A glutamate on a helix of the target, a plasmid stabilization system protein, sat where a tyrosine, a phenylalanine, an arginine and an aspartate of the starting antibody Fv converged. All structures and binding changes here came from computation, not experiment.

Target: MEIKRYKVTYLSTFYTDLSEIIEYFQNDLRNNLAAEKFLDDVENAVLKRSKTPLILPPVYINTTLDLCFFRIIVSNYSIYYVVNNDNIEFRRIIHNKRDINTSQL

Starting Fv: VH: EVQLLESGGGLVQPGGSLRLSCAASGFTSNLGPMSWVRQAPGKGLEWVSSIVRIIGKTYYADSVKGRFTISRDNSKNTLYLQMNSLRAEDTAVYYCARLNIGESLSNPILSVWGQGTTVTVSS VL: QAVLTQPASLSASPGASASLTCTLRSGFNVGGYFIYWYQQKPGSPPQYLLRYASDSLKQQGSGVPSRFSGSKDASANAGILLISGLQSEDEADYYCMIDDNSRWVFGGGTKLTVL

Numbering runs sequentially along each chain, without an antibody scheme. The glutamate was target E36, in an acidic row with D40 and E43. The light chain covered target N32 to D40, while the heavy chain reached E43, nearby hydrophobic residues, and the outlying E23 and K51. Each candidate was built on and compared with the template, the best design so far.

## Candidate 1

Heavy-chain I55G was predicted to bind worse. In CDR-H2, the isoleucine had rested against target L18, S19 and I22. The variant could not be placed reliably, but glycine presumably left that surface uncovered.

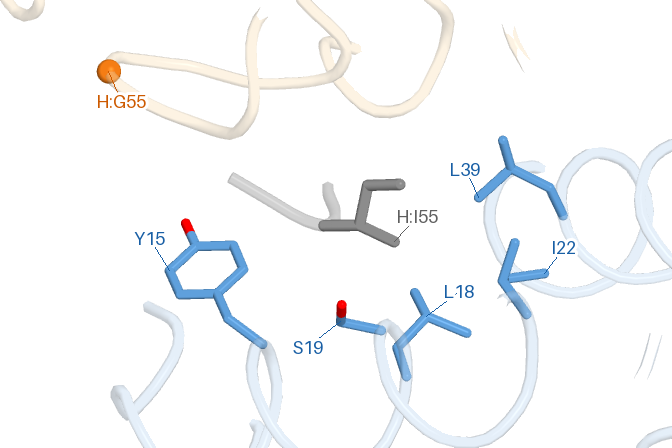
Heavy-chain I55G overlaid on the template pose, with the old side chain gray, the new residue orange, and target residues including L18, S19 and I22 blue. Only one of the repeated predictions is pictured each time, with dashes for its possible hydrogen bonds; the text follows the consensus of the predictions, so the two can differ.

## Candidate 2

Light-chain Y33M with N101Q greatly underperformed in silico. Both original residues had engaged target N32, the tyrosine by packing and the asparagine through a backbone hydrogen bond. No trustworthy pose emerged, and neither mutation could be blamed individually.

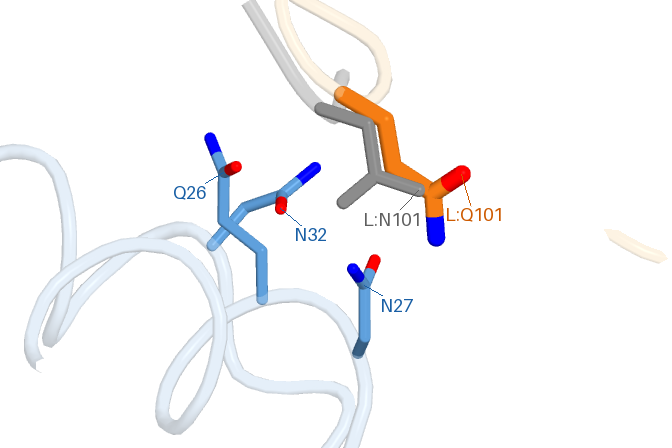
Light-chain N101Q beside target Q26, N27 and N32.

## Candidate 3

Heavy-chain I54Q and K57N, with light-chain Y36N and N101L, were predicted to impair binding severely. The replaced residues had supplied, respectively, packing on target L18, L39 and V42, a salt bridge to E23, and hydrogen bonds to E36 and N32. The new arrangement was uncertain, but several anchors were probably disturbed together.

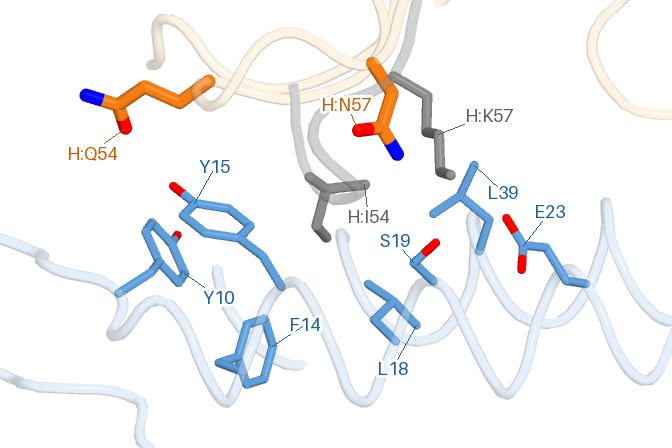
Heavy-chain I54Q and K57N overlaid on the template pose near target L18, E23 and L39.

## Candidate 4

Heavy-chain V52Y with light-chain D99N outperformed the template in silico and replaced it. The tyrosine packed against target L39, which valine had only grazed. In CDR-L3, aspartate had held a negative charge near target E36, whereas the similarly sized, neutral asparagine settled against it. Fuller packing, reduced repulsion or both could explain the gain.

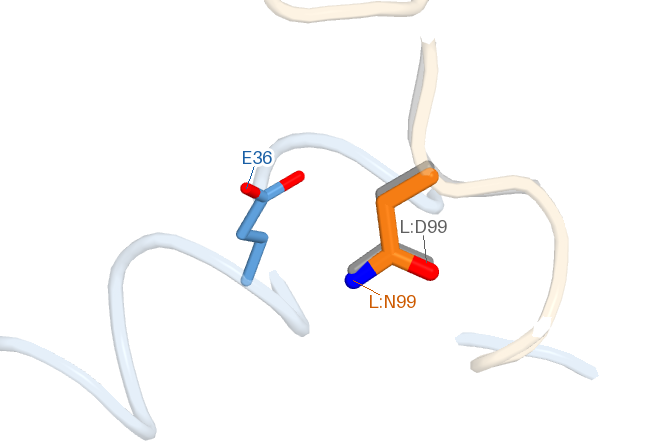
Light-chain D99N beside target E36.

## Candidate 5

Heavy-chain I55H left predicted binding about the same and was not kept. Packing moved from target L18 and S19 to T16 and S19. Elsewhere, CDR-H1 gained contacts while heavy-chain I54 lost target L39. Alongside the glycine result, this suggested that position 55 needed some bulk more than isoleucine specifically.

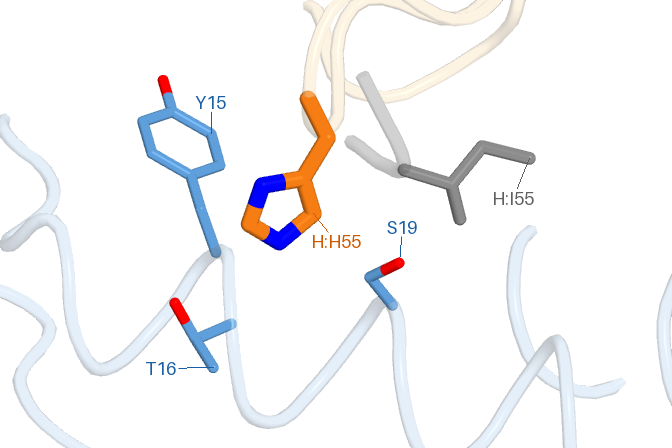
Heavy-chain I55H near target Y15, T16 and S19, with the template overlaid on the new pose.

## Candidate 6

Light-chain F34M was predicted to impair binding. The CDR-L1 phenylalanine had spanned target L33 and E36, but methionine retained only L33, and heavy-chain S29 lost its hydrogen bond to target E43. A flat ring apparently covered this surface better than a flexible chain.

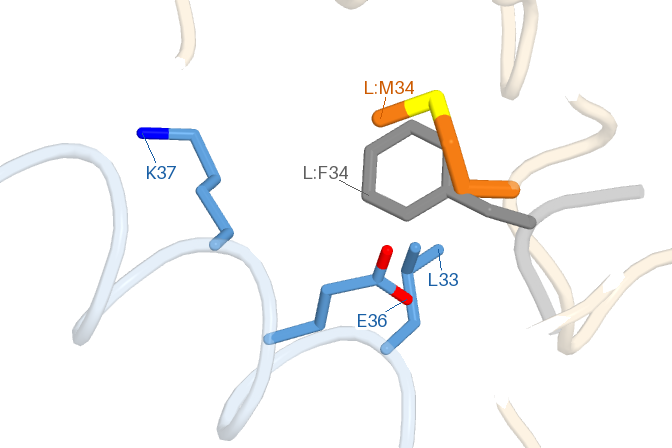
Light-chain F34M beside target L33, E36 and K37.

## Candidate 7

With light-chain R51D, the Fv was predicted to bind far worse. This framework arginine had formed salt bridges with target E36 and D40. No dependable pose was obtained, but reversing the charge likely turned attraction into repulsion.

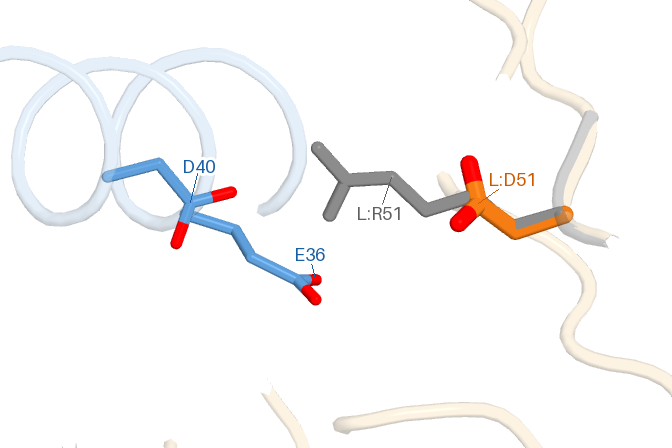
Light-chain R51D overlaid on the template pose near target E36 and D40.

## Candidate 8

Heavy-chain S29A, I54F and I101P, plus light-chain Y36G, underperformed badly in silico. The serine and tyrosine had hydrogen-bonded to target E43 and E36, using hydroxyls their replacements lacked. Heavy-chain I54 had lain against target L18 and L39, while heavy-chain I101 made only glancing contact. Without a reliable pose, the cause remained unresolved.

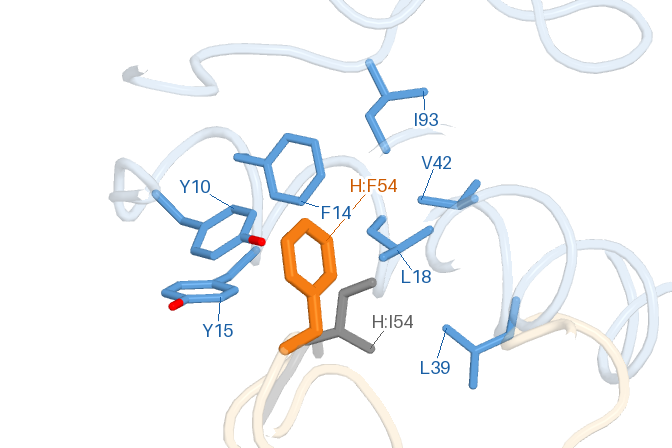
Heavy-chain I54F overlaid on the template pose near target F14, L18 and L39.

## Candidate 9

Light-chain G32H was predicted to improve binding and was carried forward. Histidine preserved glycine's backbone hydrogen bond with target L33, added bonds to the backbones of target R30 and N32, and leaned on N31. Light-chain D100 and N101 also gained hydrogen bonds to target N32. A polar ring seemed well suited to the exposed backbone around this target loop.

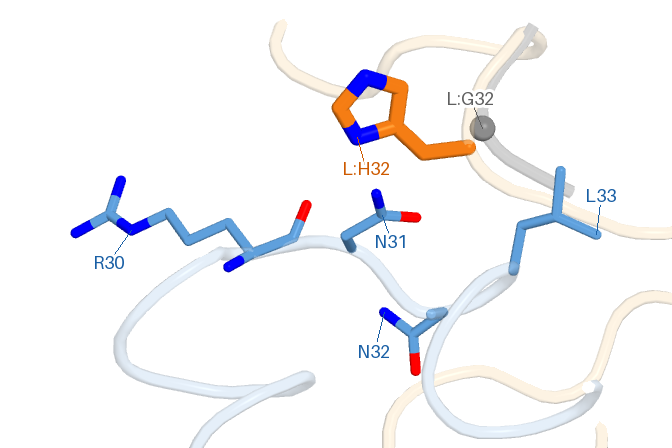
Light-chain G32H beside target R30, N31, N32 and L33.

## Candidate 10

Heavy-chain N30G, G32R and I101L, with light-chain D100H, yielded a design predicted to bind better, which became the template. Where glycine had scarcely reached target E43, arginine formed salt bridges with D40 and E43 and lay against L39. The CDR-H3 leucine packed on target E43 and N44, replacing a marginal contact.

Heavy-chain position 30 had no stable contact either way, and light-chain H100 gave up the aspartate's hydrogen bond to target N32. Charge pairing was a plausible contributor, although no candidate isolated it.

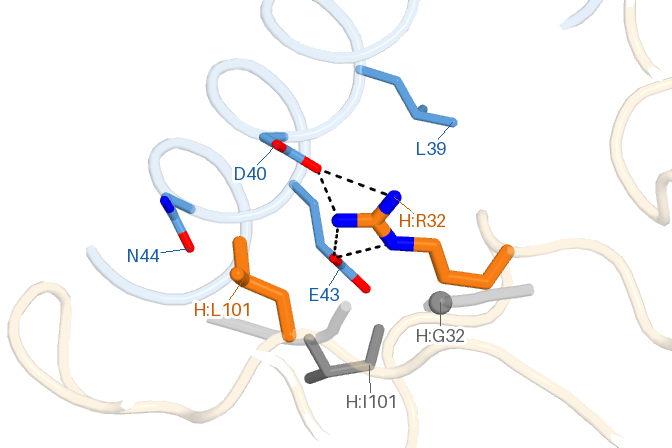
Heavy-chain G32R and I101L beside target L39, D40, E43 and N44.

## Candidate 11

Heavy-chain L31K and I54R, with light-chain Y33S and A53I, were predicted to impair binding greatly. The heavy-chain pair had packed against target Y10, E43 and Y15, and the light-chain pair against N32 and L33. The pose was uncertain, but placing charges at hydrophobic contacts may have been costly even near an acidic helix.

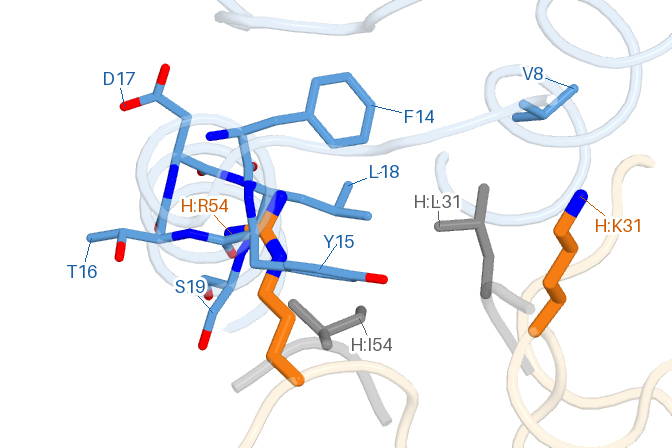
Heavy-chain I54R and L31K overlaid on the template pose near target F14, Y15 and L18.

## Candidate 12

Heavy-chain L31W with light-chain H100N, N101K and S102T underperformed by a wide margin in silico. Tryptophan kept leucine's target partners and added F14, L18, L39, V42 and V46, but heavy-chain R32 lost its packing on target L39. In CDR-L3, position 100 stayed peripheral, lysine traded a hydrogen bond to target N32 for one to N27, and threonine lost serine's bond to Q26. Added contacts thus did not guarantee a better prediction.

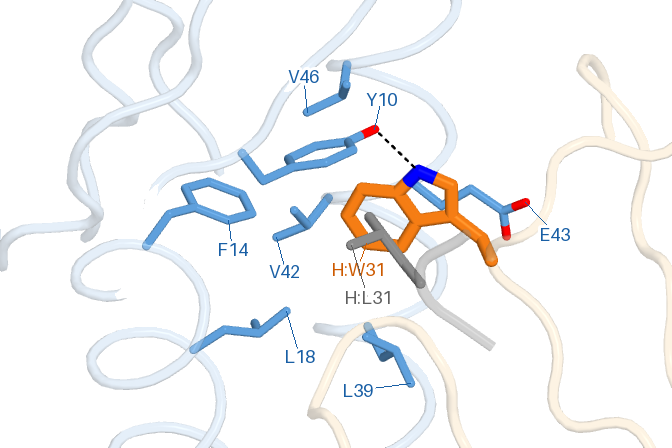
Heavy-chain L31W among target Y10, F14, L39 and E43.

## Candidate 13

Combining heavy-chain R53E and L101V with light-chain H32G and H100D was predicted to impair binding. Glutamate lost arginine's faint contact with target Y15, valine lost the packing on E43 and N44, and glycine dropped the bond to R30. Aspartate regained its bond to target N32, but light-chain N101 lost one. The decline fitted the earlier preference for light-chain H32.

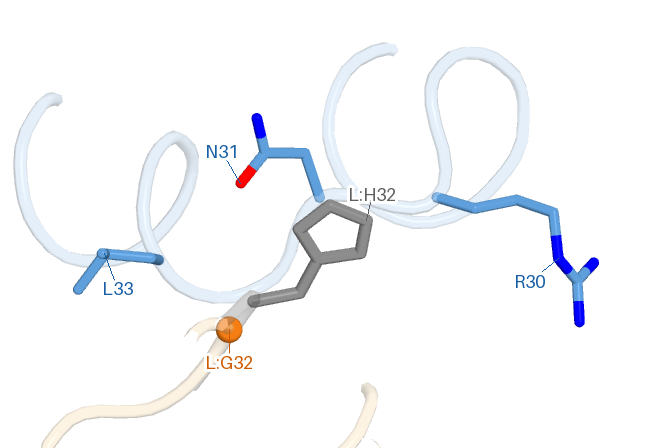
Light-chain H32G beside target R30, N31 and L33.

## Candidate 14

With heavy-chain L101V and L105D and light-chain H32G and H100D, the Fv was predicted to bind far worse. The mutations shared with the previous candidate altered contacts much as before, while L105D removed packing on target N44. The steeper decline suggested that L105D cost more than R53E, perhaps by bringing negative charge toward the acidic helix.

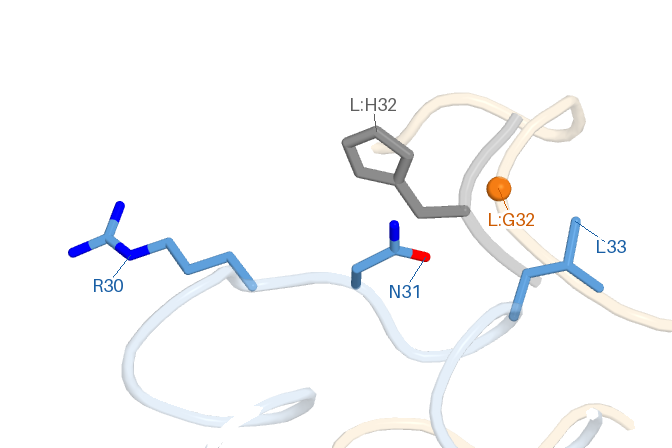
Light-chain H32G near target R30, N31 and L33.

## Candidate 15

Light-chain N101Y strongly underperformed in silico. Tyrosine packed against target Q26 and N32 and kept the backbone bond to N32, but asparagine's other hydrogen bond there disappeared, as did that between light-chain S102 and target Q26. Bulk seemed a poor substitute for these polar links.

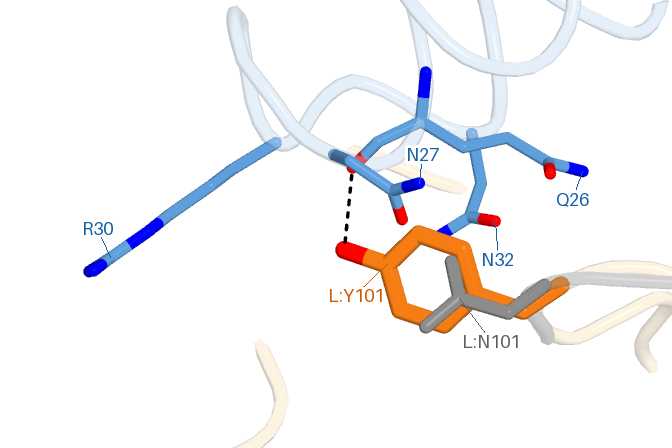
Light-chain N101Y beside target Q26, N27, R30 and N32.

## Candidate 16

Heavy-chain I55N with light-chain Y33R was predicted to impair binding sharply. The isoleucine had rested on target Y15 and the tyrosine on target N32. Both contacts may have suffered, but the model was too uncertain to show how.

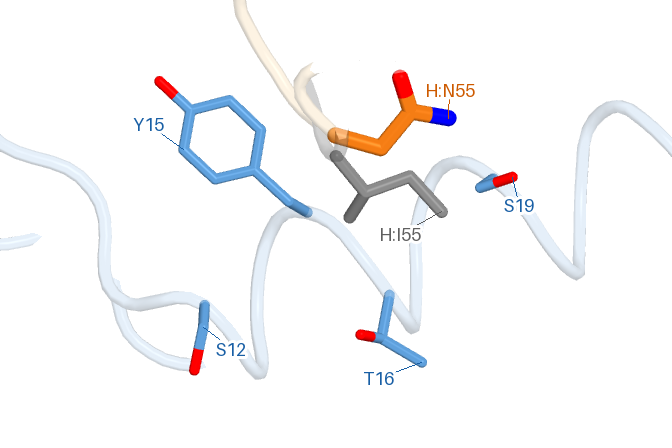
Heavy-chain I55N overlaid on the template pose near target Y15, T16 and S19.

## Candidate 17

Light-chain S102K was predicted to bind far worse. Lysine still hydrogen-bonded to target Q26, but the pose shifted. Heavy-chain K57 lost its salt bridge to target E23, heavy-chain L105 left target N44, and light-chain H32 lost its backbone bond with target L33. Accommodating the longer side chain apparently disrupted distant contacts.

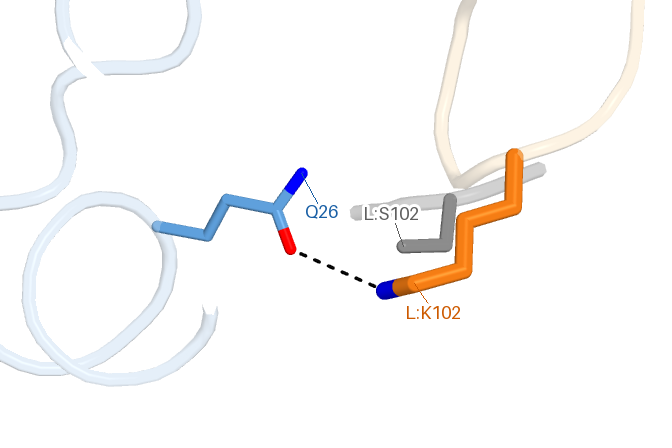
Light-chain S102K beside target Q26.

## The resulting design

Candidate 10 was the best overall and was predicted to bind far better than the starting Fv. It carried heavy-chain N30G, G32R, V52Y and I101L, and light-chain G32H, D99N and D100H.

Final Fv: VH: EVQLLESGGGLVQPGGSLRLSCAASGFTSGLRPMSWVRQAPGKGLEWVSSIYRIIGKTYYADSVKGRFTISRDNSKNTLYLQMNSLRAEDTAVYYCARLNLGESLSNPILSVWGQGTTVTVSS VL: QAVLTQPASLSASPGASASLTCTLRSGFNVGHYFIYWYQQKPGSPPQYLLRYASDSLKQQGSGVPSRFSGSKDASANAGILLISGLQSEDEADYYCMINHNSRWVFGGGTKLTVL

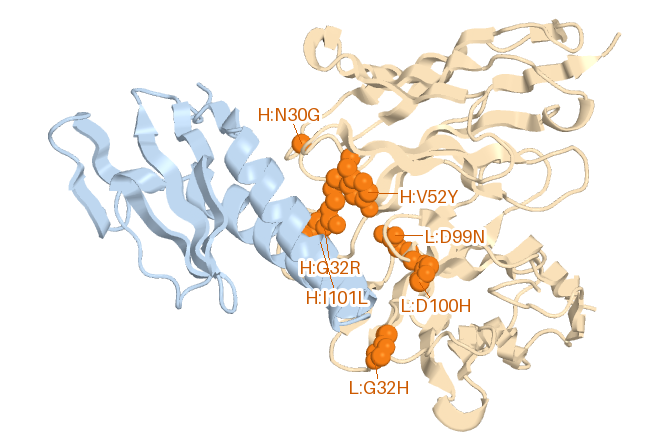
The final complex, with the target pale blue, the Fv pale orange, and side chains differing from the start as orange spheres.

Along the target's acidic row, the predictions favored designs with arginine at heavy-chain 32 and light-chain 51, hydroxyl groups at heavy-chain 29 and light-chain 36, an aromatic ring at light-chain 34, and a neutral amide at light-chain 99. Heavy-chain K57 and E103 paired with target E23 and K51. Aliphatic side chains at heavy-chain 31, 54, 55, 101 and 105 covered target Y10, Y15, E43 and N44, although position 55 tolerated histidine.

Around target Q26 to L33, the predictions favored closely fitted hydrogen bonding from light-chain H32, N101 and S102, with light-chain Y33 packing alongside. They argued against acidic residues facing the acidic row, stripping away packing side chains, and enlarging the small polar residues at light-chain 101 and 102.